Designing a nanobody against a thioredoxin family protein from Bacillaceae

This site on a thioredoxin family protein from Bacillaceae sets nonpolar side chains among acidic and basic ones, along its strands, a helix and its C-terminal tail. A binder must cover the nonpolar surface without stripping water from charges it cannot pair. All structures and binding outcomes described here are computed, not measured.

The target sequence is MTLQEWELSEFQENVEGKKTFAYYLYTPMCGTCQVASKMLEVAKELTPDFIIGKSDLNFVPLLANRYEVESVPCLIIFEDGYPIDKIYAFRSVPDLLEKLNREKL

The starting nanobody is QVQLVESGGGLVQAGGSLRLSCAASGITLSDYILAWYRQDPGKQRALVARIFPDGGTRYDDSVKGRFTISRDNAKNTVHLQMNSLKPEDTAVYYCNARNYLKSVDYWGQGTQVTVSS

Computed backbone of the complex, before any changes:
């Protein structure tokens, strides 16, 4: 299941709507982002009701500053529109599923 | 050195009340997302209540209307008022302070709450 590419406005709508979601930031020239993207696609298949979107950081540079994104790949977990976790280490699909588990947030 | 120290746990009869407190040293809680978690034997920690810096709150469905999370920035504390306690509320309760920008996630040592029937 391919992750949906978000425009900045779509990201903002999820924040303003107080949604719970994960936001994946990458760049096209990032080799480790390819692996992270595949792990997230598998995780999305296993938890299809969890909202996951992605953006190329080059098109949302304001978000790099706002969330102090230090490198890619980067996953930011939002709960009710609030950022609650920022993940740079994509260790395994089971680890990602644990991070996305709403009972543990 | 950062410490979160819980207090206020103990043994209480069903229908009773407890107030958990968590005092922080080494950090100022006003900028933190604060939460209470619980851990049942053999299970992973589960969110009970969360309070955001702007005052927004979130509760597990099983405690809505019975538990109230609050913060006291002047005293650098977070609290959980637990009313109408049930035997199934028996667990170790943990205070948590999180700031995702600083990549910090602090935990207290836990306080036992035991509700007898």
């Amino acid at each position: 299941m391919t992750l949906q590419e978000w425009e900045l406005s779509e990201f903002q709508e999820n924040v303003e709507g107080k949604k719970t979601f994960a936001y994946y930031l990458y760049t096209p020239m990032c080799g480790t982002c390819q692996v992270a993207s595949k792990m997230l696609e598998v995780a999305k298949e296993l938890t299809p009701d969890f909202i996951i979107g992605k953006s190329d950081l080059n098109f949302v540079p304001l978000l790099a500053n706002r969330y102090e994104v230090e490198s890619v790949p980067c996953l930011i977990i939002f709960e009710d529109g609030y950022p609650i976790d920022k993940i740079y280490a994509f260790r395994s699909v089971p680890d990602l599923l644990e991070k996305l588990n709403r009972e543990k947030l | 050195q950062v410490q979160l120290v819980e207090s206020g746990g103990g043994l209480v009869q069903a229908g009773g009340s407890l107030r958990l407190s968590c005092a922080a040293s080494g950090i100022t809680l006003s900028d933190y997302i604060l939460a209470w978690y619980r851990q049942d034997p053999g299970k992973q920690r589960a969110l009970v209540a969360r309070i955001f810096p702007d005052g927004g709150t979130r509760y597990d469905d099983s405690v809505k209307g019975r538990f109230t999370i609050s913060r006291d920035n002047a005293k650098n504390t977070v609290h959980l008022q637990m009313n109408s306690l049930k035997p199934e509320d028996t667990a170790v309760y943990y205070c948590n302070a999180r700031n995702y920008l600083k990549s910090v996630d602090y935990w207290g040592q836990g306080t036992q709450v035991t509700v007898s029937s």

Residues are numbered sequentially along each chain, not by an antibody convention. In the starting model, binder Ile33 in CDR1 rests on target Ile84. From CDR2, Arg50 and Arg58 form salt bridges with target Glu79, while Phe52 and Asp54 lie against target Tyr82. From CDR3, Tyr100 covers target Pro83 to Asp85, and Leu101 meets target Tyr67 and Glu68. The framework holds the target's tail. Each candidate is compared with the reference, the best design so far, and mutations always refer to the binder.

Binding is evaluated for R58S/Y100F, which is predicted to help. Ser58 trades the salt bridge for hydrogen bonds to target Glu79 and Asp80. Phe100 keeps the tyrosine's contacts and adds target Tyr67, Ile76 and Lys86, perhaps because a ring without a hydroxyl settles more easily into nonpolar surroundings. Binder Arg98 also gains a hydrogen bond to the backbone of target Ile84. Neither mutation can be credited alone, and the pair becomes the reference.

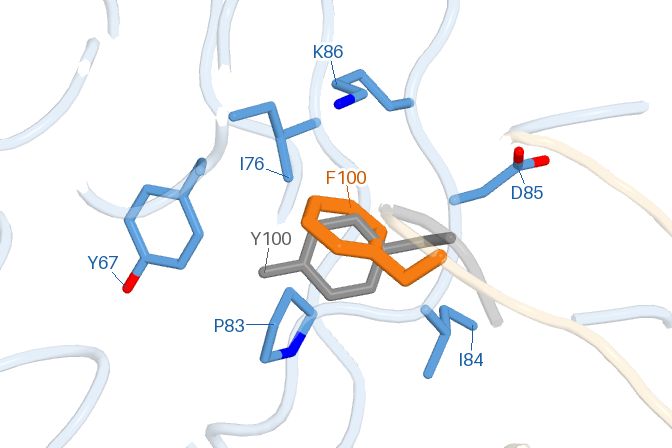
Y100F beside target Tyr67, Ile76 and Pro83 to Lys86, with the old side chain gray, the new one orange and target residues blue. Throughout, dashed lines are the polar contacts of just the one model drawn; the description keeps to bonds found in a majority of the models.

The L101F variant brings no predicted gain or loss. The new ring keeps contact with target Tyr67 and exchanges Glu68 for Pro83, while binder Arg50 and Phe52 lose their hold on target Ile84. The changes may simply offset each other, and the reference stands.

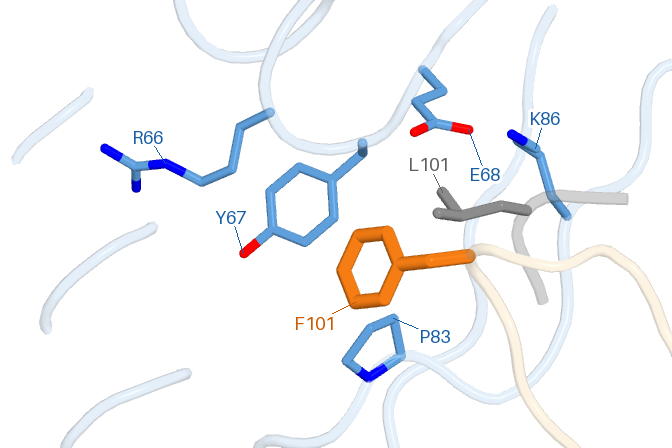
L101F beside target Tyr67, Glu68 and Pro83.

After I33F, the binder is predicted to bind far more loosely. Ile33 rests on target Ile84, but with phenylalanine there the complex cannot be modelled with confidence. The larger ring may not fit the interface as currently arranged, so isoleucine stays.

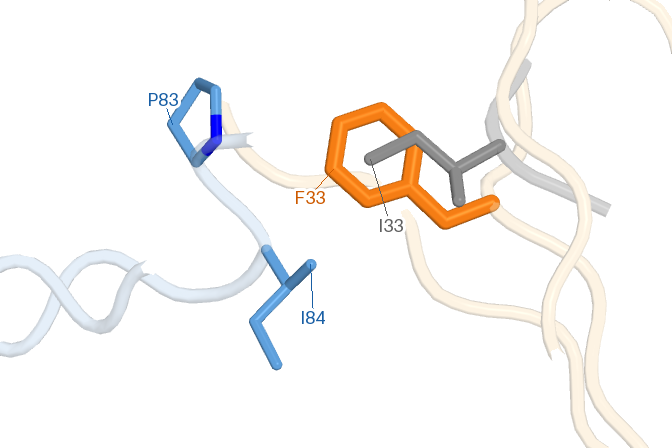
I33F beside target Pro83 and Ile84.

Set against the reference, I33V/D54P/R98K is predicted to bind much more weakly and is discarded. No reliable arrangement emerges. Valine shortens the side chain facing target Ile84, proline constrains CDR2 beside target Tyr82, and lysine lacks the guanidinium group of Arg98, a residue that bonds to the target's backbone. Any of these could be responsible.

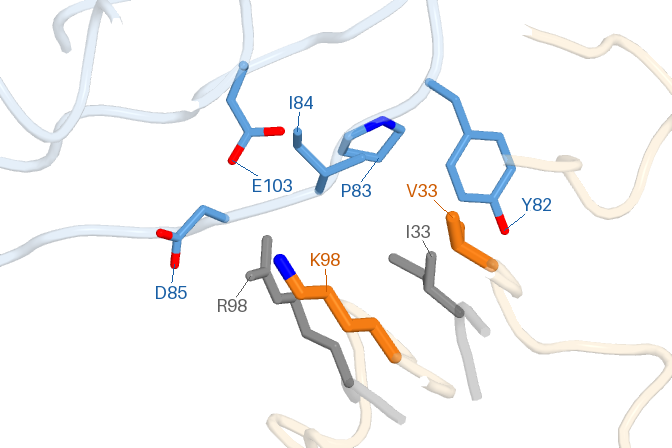
R98K and I33V beside target Tyr82 to Asp85.

With L34V/F52Y in place, the binder is expected to hold the target more loosely. Position 34 makes no steady contact before or after. Tyr52 stays on target Tyr82 and gains a hydrogen bond to Glu79, but leaves Ile84. Binder Tyr37, Leu47 and Arg50 also lose hydrogen bonds to the backbone of the target's tail, which may outweigh that gain. The pair is not kept.

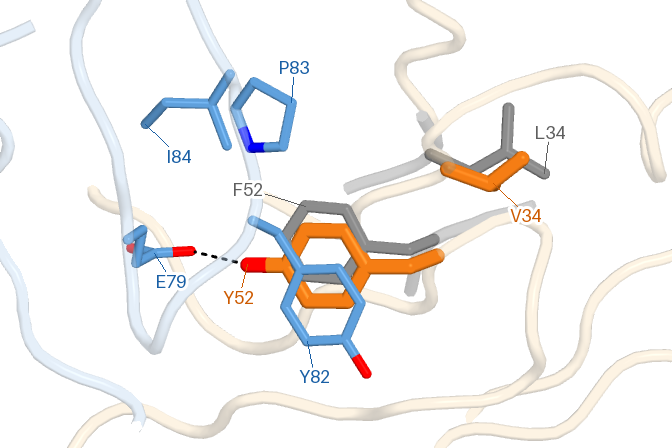
F52Y and L34V with target Glu79, Tyr82 and Ile84.

Variant G56S/R98V/S103T behaves in the model as a severely compromised binder and is set aside. Gly56 and Ser103 only graze target Tyr82 and Lys86, respectively, whereas Arg98 makes a hydrogen bond that a valine side chain cannot. That loss is a plausible cause, but there is no trustworthy structure in which to check it.

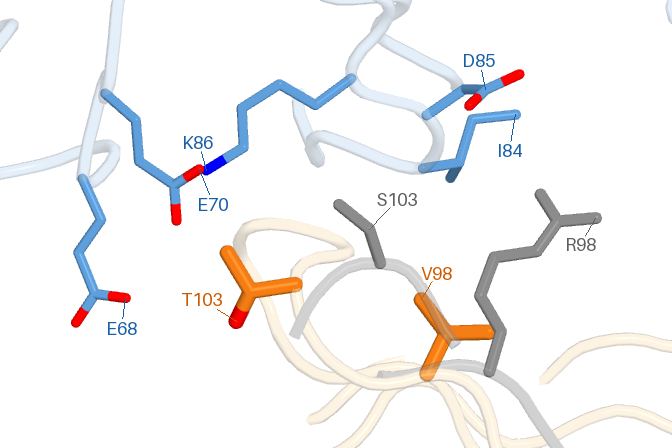
R98V and S103T beside target Ile84, Asp85 and Lys86.

Evaluation of D54K/L101E predicts that it neither helps nor hurts. Lys54 gives up the contact with target Tyr82, and Glu101 only brushes target Glu68 and Lys86, leaving Tyr67. The binder shifts, and its Tyr37 picks up target Arg102 and Glu103 as other bonds to the tail break. The original side chains at 54 and 101 thus seem dispensable here, but the reference is unchanged.

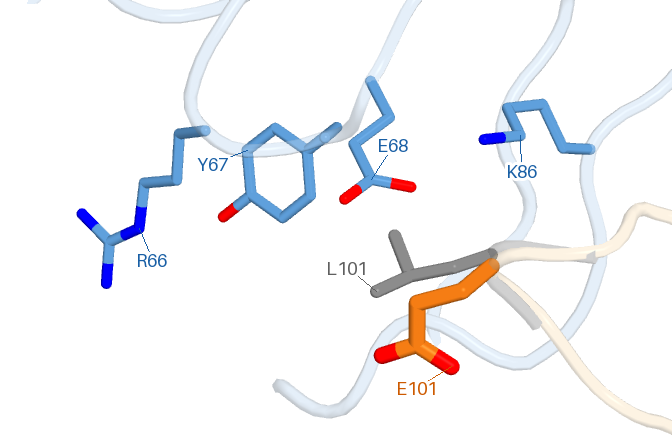
L101E beside target Tyr67, Glu68 and Lys86.

The F52Y/S58R/L101F variant is predicted to bind far better and becomes the reference. Tyr52 hydrogen-bonds to target Glu79 and Asp80 while lying against Tyr82. The restored Arg58 forms salt bridges with both acids and a hydrogen bond to target Thr20, and Phe101 contacts target Tyr67 and Pro83. The binder repositions, moving its Ile33 from target Ile84 to Tyr82. Since neither F52Y nor L101F helped in earlier candidates, the benefit probably depends on the combination, with a hydroxyl and a positive charge serving the same two acids.

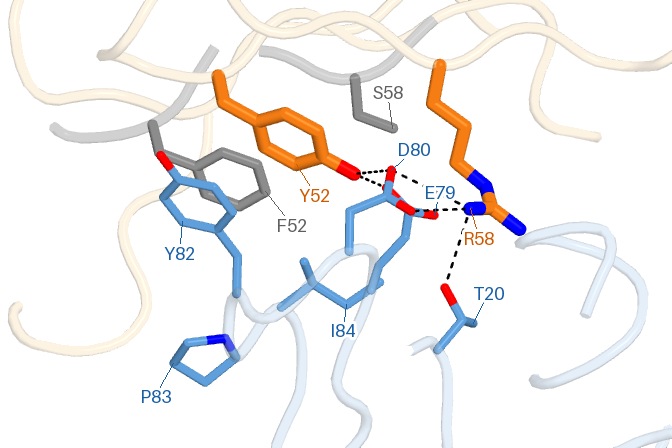
F52Y and S58R beside target Thr20, Glu79, Asp80 and Tyr82.

After R58F, binding is expected to be much looser. Phenylalanine still lies against target Glu79 and Asp80, but the salt bridges and the bond to Thr20 vanish, and the binder shifts again. Serine, accepted here earlier, could at least hydrogen-bond to the acids. This single mutation suggests that covering them without a polar partner is costly, and Arg58 is retained.

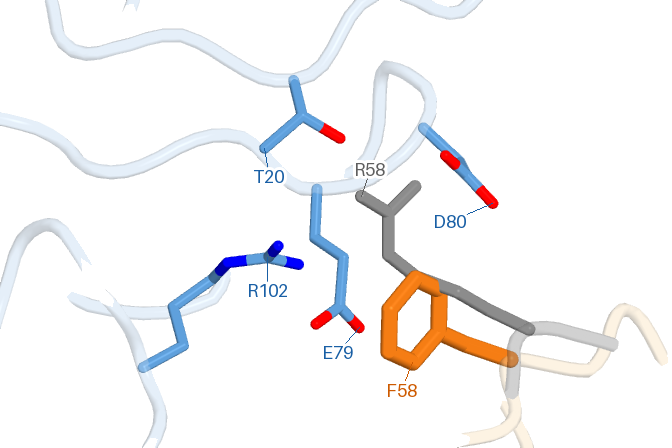
R58F beside target Thr20, Glu79 and Asp80.

Compared with the reference, Y52N/R98K/F100H is expected to bind far more weakly, and it is dropped. The model finds no convincing complex. The mutations remove the ring bridging target Glu79, Asp80 and Tyr82, alter the arginine that now also pairs with target Glu103, and put a smaller, polar ring near target Ile76. Their effects cannot be separated.

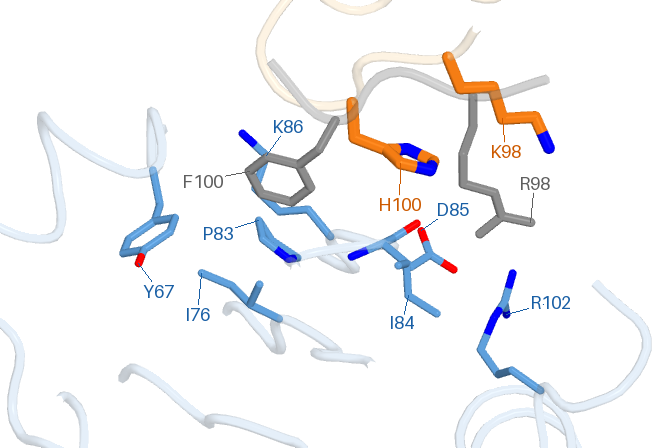
F100H and R98K beside target Tyr67, Ile76, Ile84 and Arg102.

Once Y52M/F100Y/K102S is introduced, predicted binding falls sharply, and no dependable structure results. Binder Lys102 has no steady contact to lose, so suspicion falls on the other two positions. Methionine cannot reproduce the hydrogen bonds of Tyr52 to the target's acids, and Tyr100 returns a hydroxyl to a partly nonpolar patch. The reference stays.

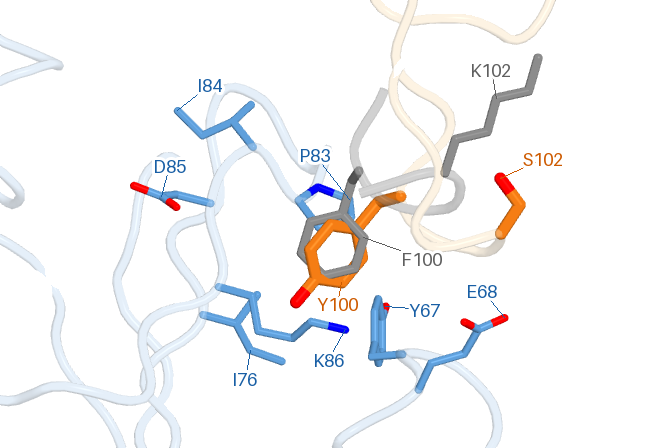
F100Y and K102S with target Tyr67, Ile76 and Pro83 to Lys86.

Variant R50Y/T57R/R98Y is modelled as a badly compromised binder, with no well-defined placement, and is rejected. Between them, Arg50 and Arg98 form salt bridges with target Glu79 and Glu103, which tyrosines cannot do. An arginine at position 57, where threonine just reaches target Asp80, apparently does not compensate.

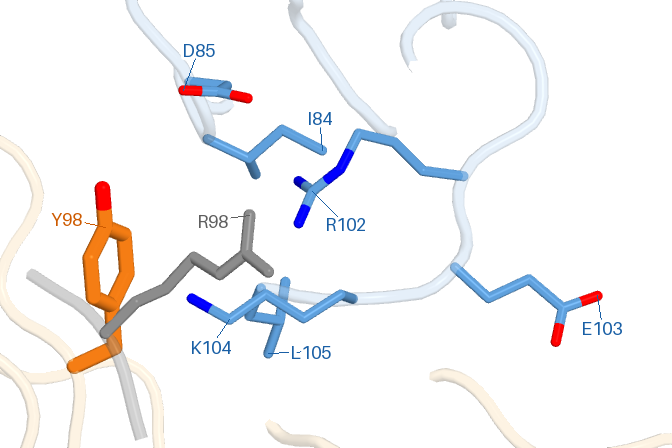
R98Y beside target Ile84, Asp85 and Arg102 to Leu105.

Binding is evaluated for I33F/L34V/S103N, which is predicted to help, and all three mutations are carried forward. Where Ile33 meets only target Tyr82, Phe33 spans Tyr82, Pro83 and Ile84. Positions 34 and 103 make no steady contact either way. The grip on the tail rearranges, with binder Arg45 gaining a backbone hydrogen bond to target Leu105. I33F was strongly unfavorable on an earlier reference, so the intervening shift or the accompanying mutations may have made room for the ring.

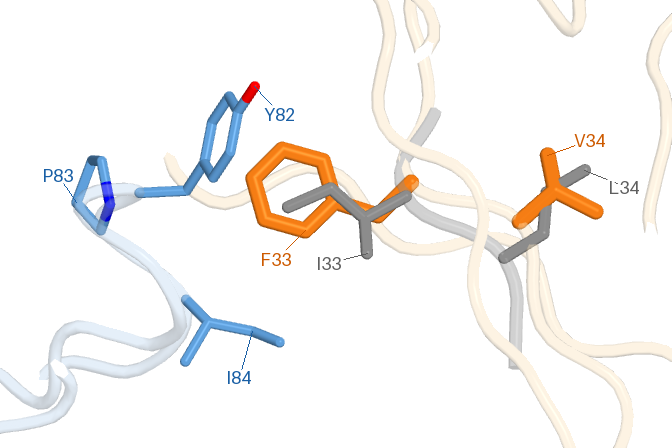
I33F and L34V with target Tyr82, Pro83 and Ile84.

The F33D variant is dropped, with far worse predicted binding. Aspartate keeps none of the ring's contacts, and binder Arg50 and Arg98 also lose touch with target Ile84. A short, charged side chain is probably a poor partner for this nonpolar stretch of strand.

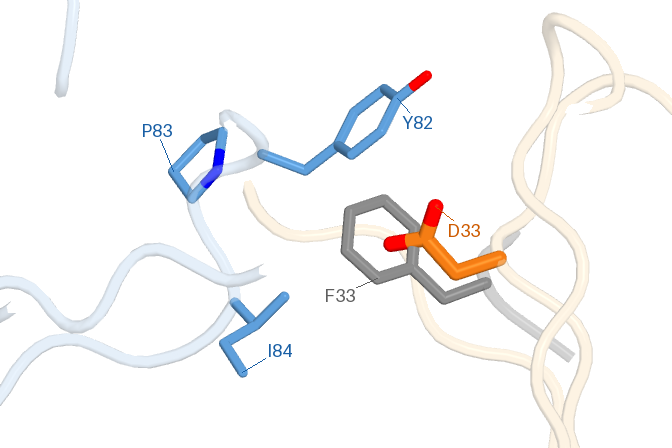
F33D beside target Tyr82, Pro83 and Ile84.

After F100W/F101Y, the binder is predicted to bind more loosely. Trp100 retains most of the phenylalanine's contacts but misses target Ile76, as the original tyrosine did. Tyr101 keeps target Glu68 and loses Tyr67. The larger, more polar rings may sit less snugly, although either could be the cause. Both phenylalanines remain.

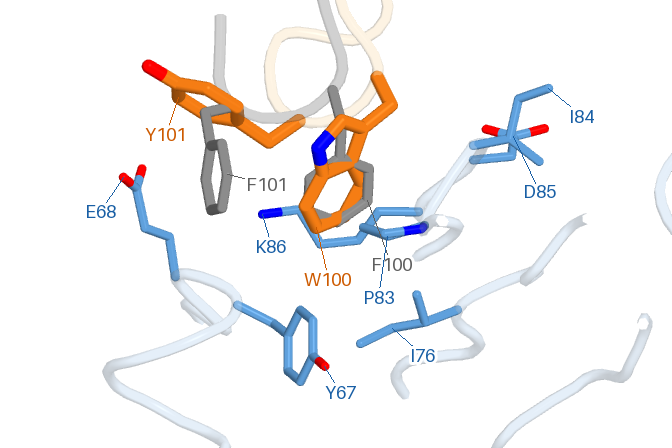
F100W and F101Y beside target Tyr67, Glu68, Ile76 and Pro83.

Against the reference, Y32V is predicted to bind more tightly, and it is adopted. Neither residue at this CDR1 position makes steady contact with the target, so local contacts do not explain the gain. Elsewhere, binder Asn103 gains a hydrogen bond to the backbone of target Lys86, Gln44 meets target Lys104, and Arg98 moves its packing from target Ile84 to Asp85. An indirect effect on loop shape is possible.

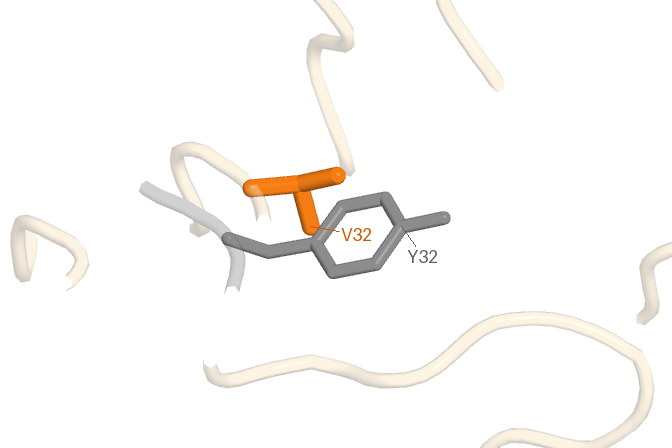
Y32V, with no target residue close enough to be drawn.

With Y52W/R98I/N103G in place, the expected hold on the target is far looser. Trp52 still lies on target Tyr82 but makes no hydrogen bonds to Glu79 or Asp80. Ile98 loses the bond to the backbone of target Ile84 and the salt bridge with Asp85, and Gly103 loses the bond to target Lys86. The combined loss of polar contacts probably explains the decline, and the candidate is not kept.

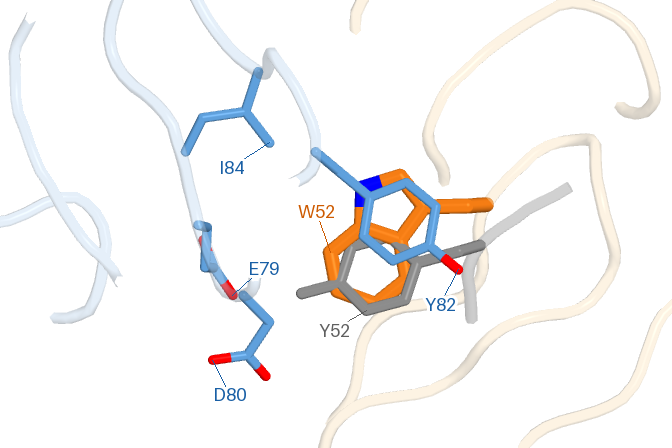
Y52W beside target Glu79, Asp80, Tyr82 and Ile84.

Variant R50P/Y52R/R98S behaves in the prediction as a much poorer binder, without a credible bound structure, and is discarded. It removes the salt bridges from positions 50 and 98 to target Glu79 and Asp85, along with the ring against target Tyr82. Proline may also distort the binder's strand.

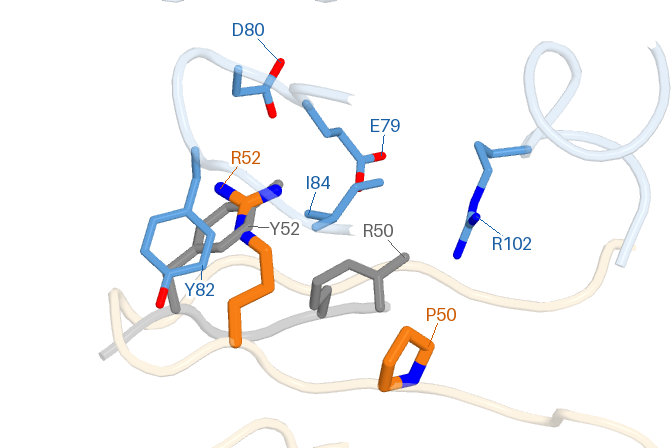
Y52R and R50P beside target Glu79, Asp80, Tyr82 and Ile84.

The best design therefore carries Y32V/I33F/L34V/F52Y/Y100F/L101F/S103N, with position 58 back to arginine. It has a confidently modelled interface and is predicted to bind far better than the starting nanobody.

Its sequence is QVQLVESGGGLVQAGGSLRLSCAASGITLSDVFVAWYRQDPGKQRALVARIYPDGGTRYDDSVKGRFTISRDNAKNTVHLQMNSLKPEDTAVYYCNARNFFKNVDYWGQGTQVTVSS

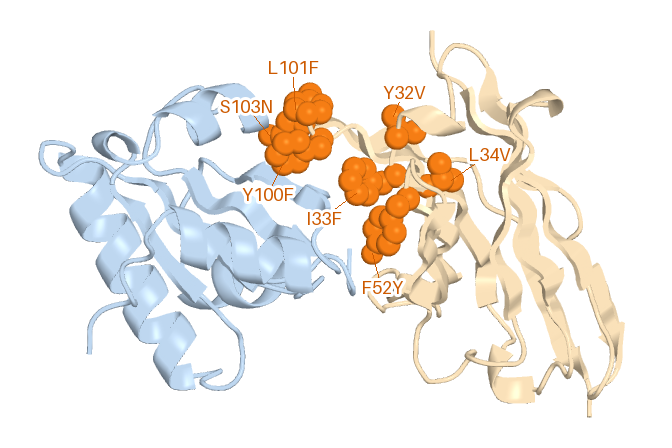
The whole final complex, with the target pale blue, the binder pale orange and side chains that differ from the start as orange spheres.

The predictions favor a binder that covers the target's nonpolar surface with aromatic rings and meets its acids with polar partners. Phenylalanine suits binder position 100, against target Tyr67, Ile76 and Pro83 to Lys86, and position 33, over target Tyr82 to Ile84, provided the surrounding design accommodates it. Position 101 appears more tolerant. Target Glu79 and Asp80 are best served by binder Tyr52 and Arg58 together, with Arg50 adding a salt bridge to Glu79. Binder Arg98, which engages the backbone of target Ile84 and the charge of Asp85, is worth keeping: every candidate replacing it fares far worse, although none changes it alone. The framework holds the target's tail through backbone hydrogen bonds, and valine is favored over tyrosine at position 32 despite making no steady contact. The predictions argue against an acid at 33, a nonpolar ring at 58, enlarging the rings at 100 and 101 together, and combinations that strip the hydrogen bonds from 52 and 98.